# Mutating a minibinder against a DUF5004 domain-containing protein

The target is a DUF5004 domain-containing protein from Bacteroidota.

Target sequence: MHNMKFTRRFFIPCILLTIMVWASCKVDKVSPVTESVKDISGTWKVIKATRNGTDITAYNGVDFSQFSIVFKSGTYTLNNRLPFLTDTSGTYSLNDPQYPMQISFAPVGETAIKTDFVYPIVTGVRNIDLTFSANPGCNSNIYIYTLQKVN

Starting binder: GSEVELKLLHIEIERDKEDPNYIIARAIFEADSPNYRAVAEAARNKAAEIVQERGYEIDLNAVDTSPTIKVEGDKAIANISTRFKLLQ

Predicted starting complex, target first:
Amino acid sequence: MHNMKFTRRFFIPCILLTIMVWASCKVDKVSPVTESVKDISGTWKVIKATRNGTDITAYNGVDFSQFSIVFKSGTYTLNNRLPFLTDTSGTYSLNDPQYPMQISFAPVGETAIKTDFVYPIVTGVRNIDLTFSANPGCNSNIYIYTLQKVN
Amino acid sequence: GSEVELKLLHIEIERDKEDPNYIIARAIFEADSPNYRAVAEAARNKAAEIVQERGYEIDLNAVDTSPTIKVEGDKAIANISTRFKLLQ
């Protein structure tokens, strides 16, 4: 009769090697991720304006909700002048098609303006936040316009 | 390539109120790189891992990320919102 101790000792090393192989196979479970290309084409209306974090959307008799911007095929058009952004329509570009964090405005006949571009996800829709400072001035105020797509 | 090292500071996962076929993961990471794109990709991938570890089955073919990244020296704070479509 074979010794049960001898049989168990032979199986134990094989089991340990099998466990090591199984643990090693867990390292390569990387699935490729495809990030959506961002397309901001459309009409965007100002829904909120802040100055240094304070809501000024309807402050001092100015109704920022009357301002909008249309993005189409690399161009932008203003439906009213958007304070501190630019006075003139022109072309635009994003710094990264998948992770836009800066927008460049090139008004016709004027120097291009680059500014922070935040493209937040709000309850399944996207907003655009654009940040500007009143330059030059003794007090640097930071303005954020929040835009939402119409239709 | 070097991989970006991330430290998870905060994450919230919520069902999209406008479309229940989606979830939104809102995460904050500390990153050991000032490279905006590398940090955004690493943070998105880590958020996808966390969402899957919590039992969500998600579509990886059309992921929609919104990064806000503040760089300080050779490090960054990444505030990343990622919208995932749930698989049925």

All structures and effects here come from comparing computed predictions, and none is measured.

## Round 1: A62G

If the binder is mutated by A62G, it is predicted to bind the target more strongly. Ala62, in a binder loop, only grazes target Thr34 and Ser36, whereas Gly62 hydrogen-bonds to Thr34 through its backbone. Binder Val63 also gains packing against target Glu35. Glycine's flexibility probably lets the loop settle closer, and this design becomes the parent.

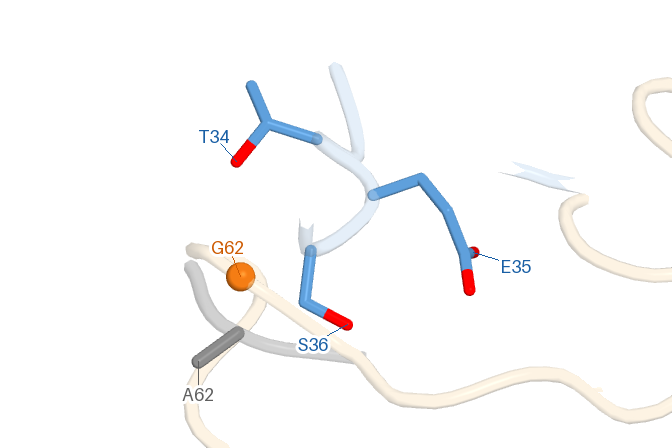
A62G beside target Thr34, Glu35 and Ser36, with the old side chain gray, the new one orange and target residues blue. Dashes in these pictures mark polar contacts in a single prediction; some don't hold up in repeat predictions, and the text doesn't count them.

## Round 2: R37E and V63L

The thing to know about R37E with V63L is that the pair greatly weakens the predicted interaction. In the parent, Arg37 on helix 1 forms a salt bridge with target Asp96, and loop residue Val63 rests against target Val33 and Glu35. Glutamate could repel Asp96, but the mutant cannot be placed reliably on the target, so the cause is uncertain. Both mutations are dropped.

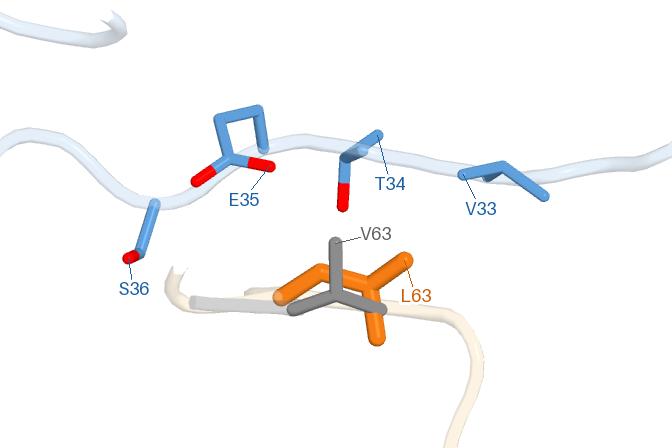
V63L with target Val33, Thr34, Glu35 and Ser36.

## Round 3: T65N and P67L

The binder with T65N and P67L is expected to bind far less avidly than the parent. On strand 3, Asn65 still hydrogen-bonds to target Glu35 but loses threonine's packing against target Tyr99. Leu67 keeps proline's contact with Tyr99 but lets go of target Met101. Either loss could matter, and the parent stays.

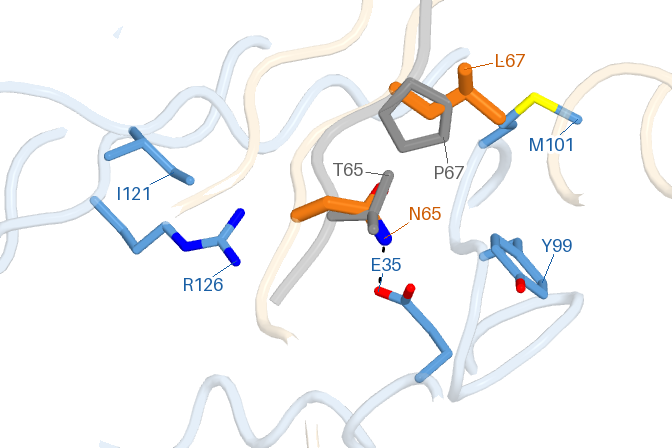
T65N and P67L with target Glu35, Tyr99, Met101, Ile121 and Arg126.

## Round 4: T65Y

As a result of T65Y, much predicted affinity is lost. Binder Tyr65 gives up the contacts with target Glu35 and Tyr99 for a backbone hydrogen bond to target Arg126, and the binder shifts position. The ring seems too bulky for the space threonine fills, and it is not kept.

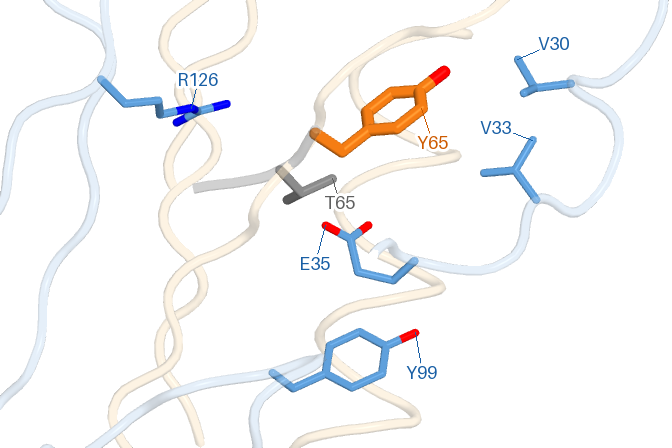
T65Y with target Val30, Val33, Glu35, Tyr99 and Arg126.

## Round 5: D16H and T65E

If the parent takes D16H and T65E, it is predicted to bind much less strongly. His16, in a binder loop, gains a hydrogen bond to the backbone of target Gly124. Binder Glu65, however, loses contact with target Tyr99 and puts a negative charge beside target Glu35. Repulsion is a plausible cause, though this round cannot separate the mutations. Neither is retained.

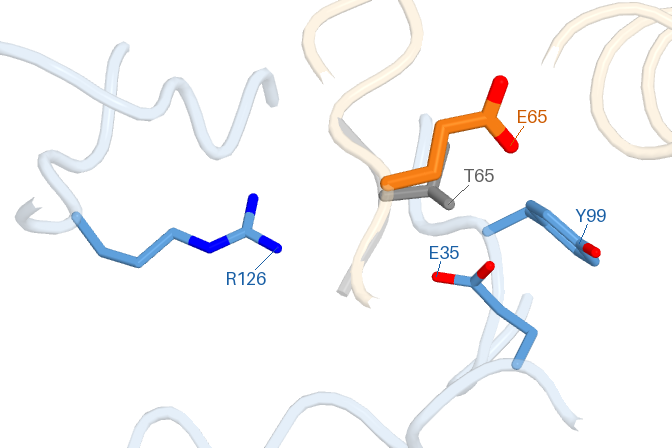
T65E with target Glu35, Tyr99 and Arg126.

## Round 6: E3H

The thing to know about E3H is that it leaves the modelled interaction about the same. Neither residue at this binder loop position makes steady contact with the target, which probably explains why the charge matters little. The parent keeps Glu3.

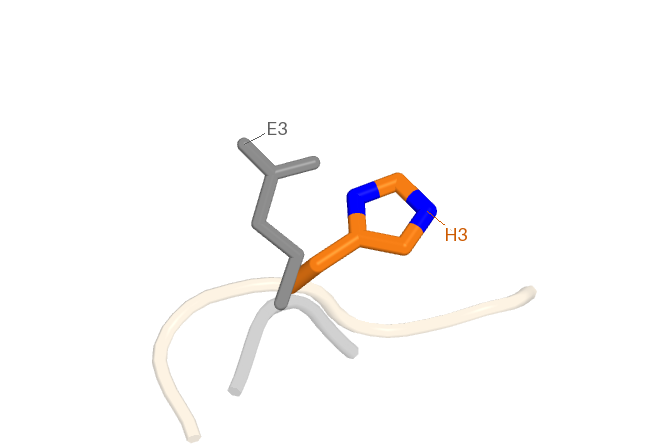
E3H, with no target residue close enough to draw.

## Round 7: I24W and N45L

The binder with I24W and N45L should, by prediction, bind far less avidly than the parent. Trp24 on strand 2 presses against target Ile121, which isoleucine only brushed, while binder Arg26 and Ser66 lose their contacts with that residue. Position 45 on helix 1 has only marginal contact before and after. Tryptophan may crowd out its neighbors, but N45L could also contribute, and both are discarded.

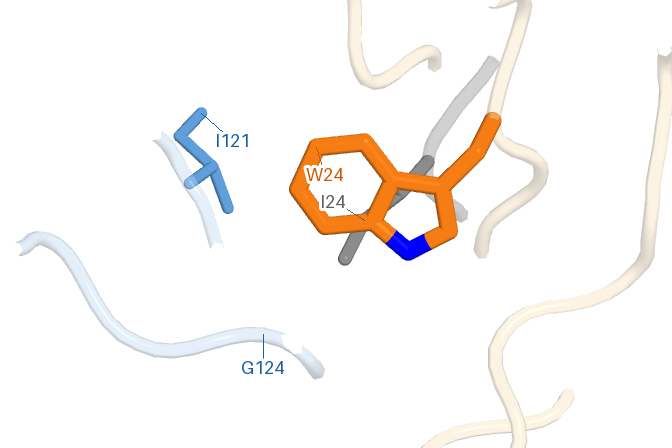
I24W with target Ile121 and Gly124.

## Round 8: T65N

As a result of T65N alone, computed affinity falls sharply. Binder Asn65 touches target Glu35, this time without hydrogen bonding to it, and again misses target Tyr99. Binder Gly62 also loses its hold on target Thr34. T65N is therefore damaging even without P67L, perhaps because asparagine lacks threonine's branched shape and methyl group. Thr65 stays.

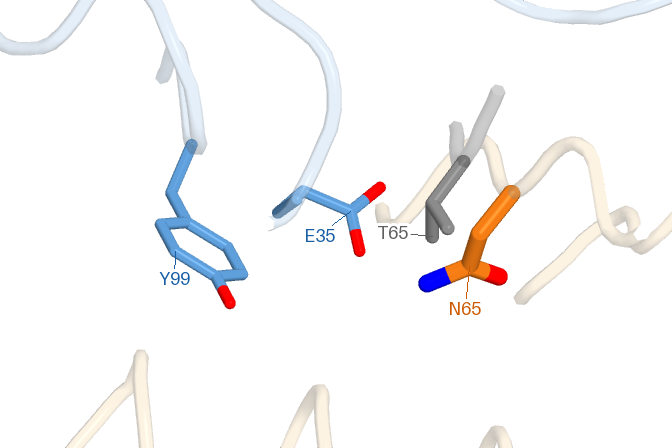
T65N with target Glu35 and Tyr99.

## Round 9: V63G and D64E

If V63G and D64E are introduced, the binder is expected to bind less strongly. Binder Gly63 preserves the backbone hydrogen bonds to target Thr34 and Ser36 but has no side chain to lay against Val33 and Glu35. On strand 3, Glu64 keeps the salt bridge to target Arg126 and reaches Ile121, but loses the bridge to target Lys38. Lost packing or lost charge pairing could be responsible, and the parent is unchanged.

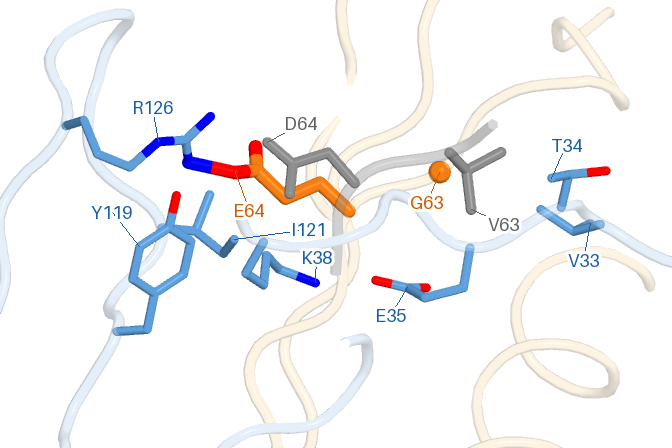
V63G and D64E with nearby target residues, including Val33, Glu35, Lys38, Ile121 and Arg126.

## Round 10: E41R and V63H

The thing to know about E41R with V63H is that they severely weaken the predicted interaction. Glu41 on helix 1 had leaned on target Tyr99, and binder Val63 had lain along the target loop from Val33 to Ser36. Neither replacement makes a consistent contact, and binder Leu60 loses its backbone pairing with target Thr34. The binder loop appears to peel away, and neither mutation goes forward.

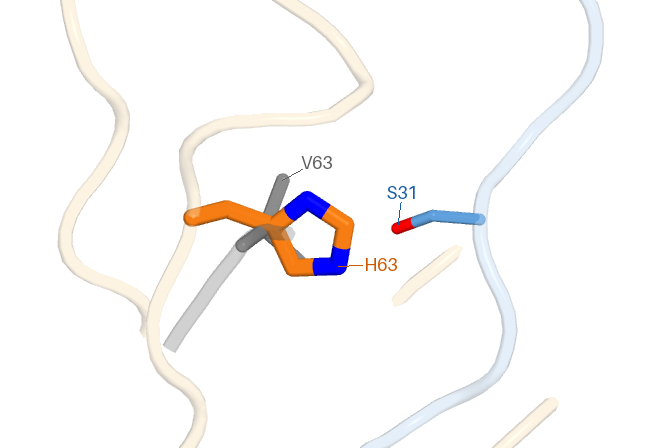
V63H near target Ser31, with the old binder laid onto the new pose.

## Round 11: T65E

The binder with T65E alone is predicted to bind far less avidly than the parent. Binder Glu65 loses target Glu35 and Tyr99 and only skims Arg126, so the damage does not require D16H. Since the neutral replacements also fare badly, loss of threonine's close fit is a likelier common cause than charge. The mutation is dropped.

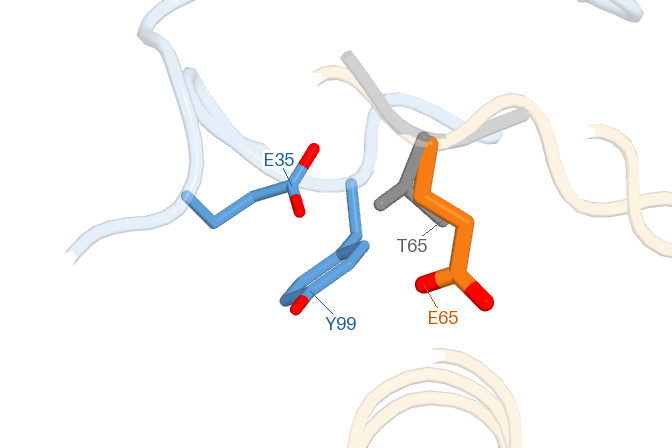
T65E with target Glu35 and Tyr99.

## Round 12: E41W

As a result of E41W, predicted affinity is lost. Despite its size, binder Trp41 hardly meets target Tyr99, against which glutamate packed, and binder Arg44 loses a hydrogen bond to the backbone of target Val33. The rigid ring may be unable to lie against the tyrosine from this spot on the helix. The parent keeps Glu41.

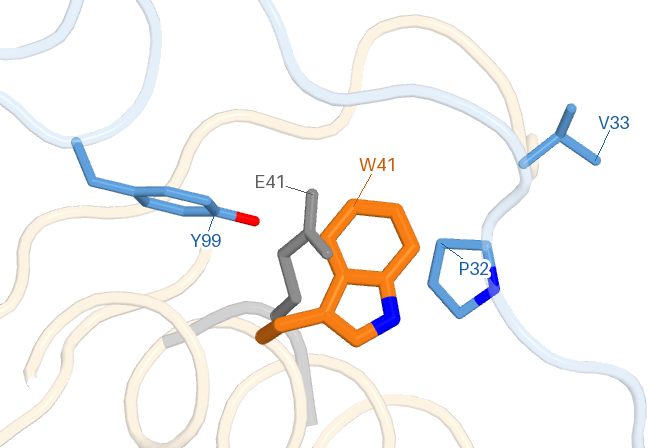
E41W with target Pro32, Val33 and Tyr99.

## Round 13: Y36L and E41D

If helix 1 is mutated by Y36L and E41D, the binder is expected to bind about as strongly. Leu36 still touches target Met101 but gives up tyrosine's hydrogen bonds to target Asn95 and Asp96. Binder Asp41 keeps the packing against target Tyr99 and adds a hydrogen bond to it. The mutations may each be harmless or may offset one another, and neither is adopted.

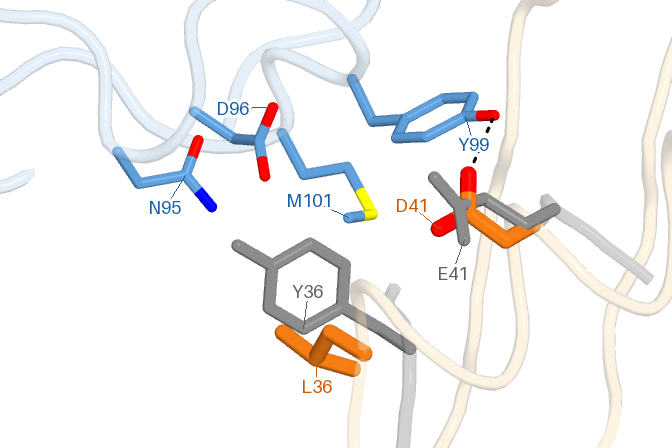
Y36L and E41D with target Asn95, Asp96, Tyr99 and Met101.

## Round 14: A40K

The thing to know about A40K is that it greatly weakens the modelled interaction. Lys40 on helix 1 contacts target Tyr99, as alanine did, but binder Thr65 no longer does, and binder Val63 loses target Glu35. The long side chain probably disturbs a snug arrangement around the tyrosine. Ala40 stays.

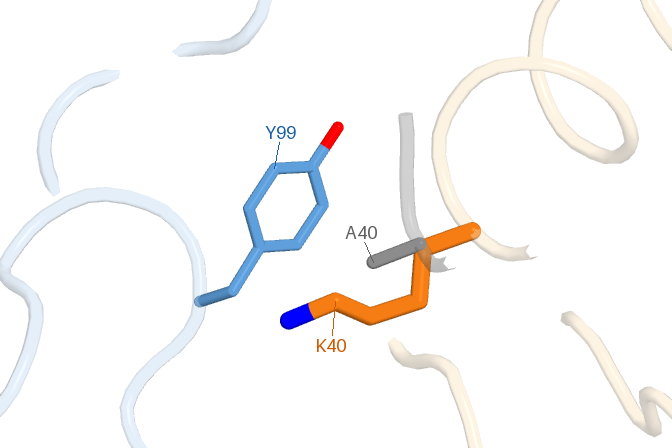
A40K with target Tyr99.

## Round 15: P67A and T68I

The binder with P67A and T68I is predicted to bind more avidly than the parent. On strand 3, Ala67 gives up proline's packing against target Tyr99 and Met101, keeping only a faint touch on the latter. Ile68 packs against target Val118, which threonine scarcely reached. This hydrophobic contact may drive the gain, or removing proline may relax the strand, but neither mutation is tested alone. Both join A62G in the new parent.

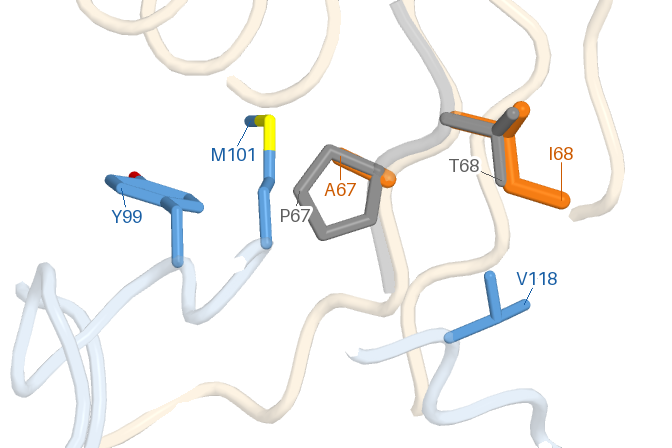
P67A and T68I with target Tyr99, Met101 and Val118.

## Round 16: N61D and I69V

As a result of N61D and I69V, predicted affinity is neither clearly gained nor lost. Asp61 in the binder loop turns a glancing contact with target Thr34 into a hydrogen bond, and Val69 on strand 3 meets target Met101 as isoleucine did. A new hydrogen bond can be worth little when it replaces bonds to water, which may apply here. The parent stands.

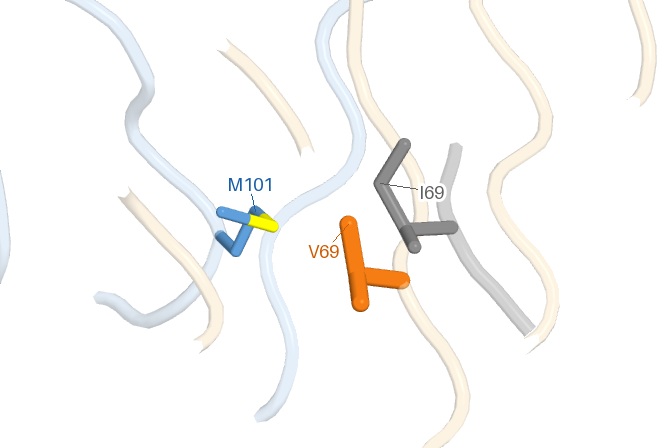
I69V with target Met101.

## Round 17: L9K

If the parent takes L9K, it is expected to bind about as strongly. Neither leucine nor lysine at this strand 1 position steadily engages the target, so the interface is probably indifferent to the swap. Leu9 is kept.

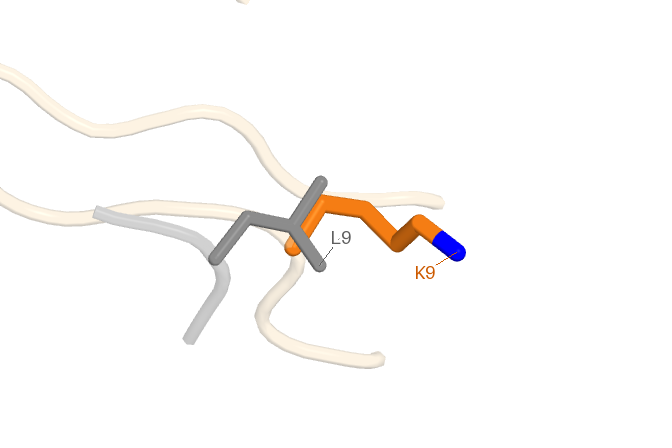
L9K, with no target residue close enough to draw.

## The final design: A62G, P67A and T68I

The best design carries A62G, P67A and T68I. It is predicted to bind better than the starting binder, and its interface is modelled with confidence.

Final binder: GSEVELKLLHIEIERDKEDPNYIIARAIFEADSPNYRAVAEAARNKAAEIVQERGYEIDLNGVDTSAIIKVEGDKAIANISTRFKLLQ

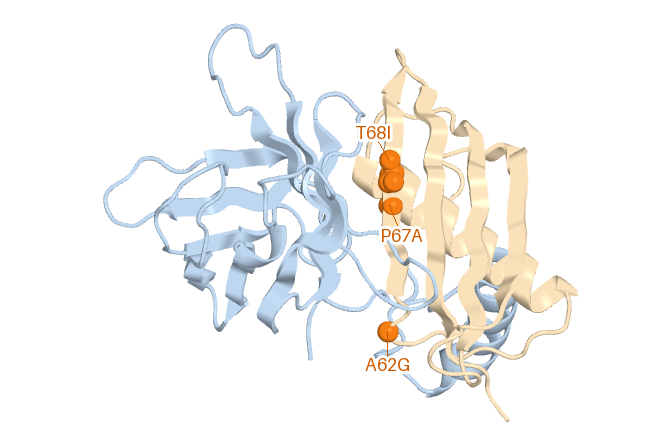
The final complex, with the target pale blue, the binder pale orange and the A62G, P67A and T68I sites as orange spheres.

## What this target wants

The predictions favor a binder whose backbone at positions 60, 62 and 63 pairs with the target loop around Thr34 and Ser36, with glycine at 62 and valine at 63. Binder Thr65 is the clearest requirement: it hydrogen-bonds to target Glu35 while touching target Tyr99, and asparagine, tyrosine and glutamate each sharply reduce predicted binding.

Around target Tyr99, the predictions favor a small residue at binder position 40 and an acidic one at 41, and disfavor lysine and tryptophan there, respectively. The best design also keeps salt bridges from binder Arg37 to target Asp96, binder Arg44 to target Glu35, and binder Asp64 to target Lys38 and Arg126, although none is tested in isolation.

Hydrophobic side chains appear to suit binder positions 36 and 69, facing target Met101, and position 68, facing target Val118, where isoleucine is favored together with Ala67. The predictions argue against adding bulk where the binder already fits closely, and suggest little to gain at positions such as 3 and 9 that make no steady contact.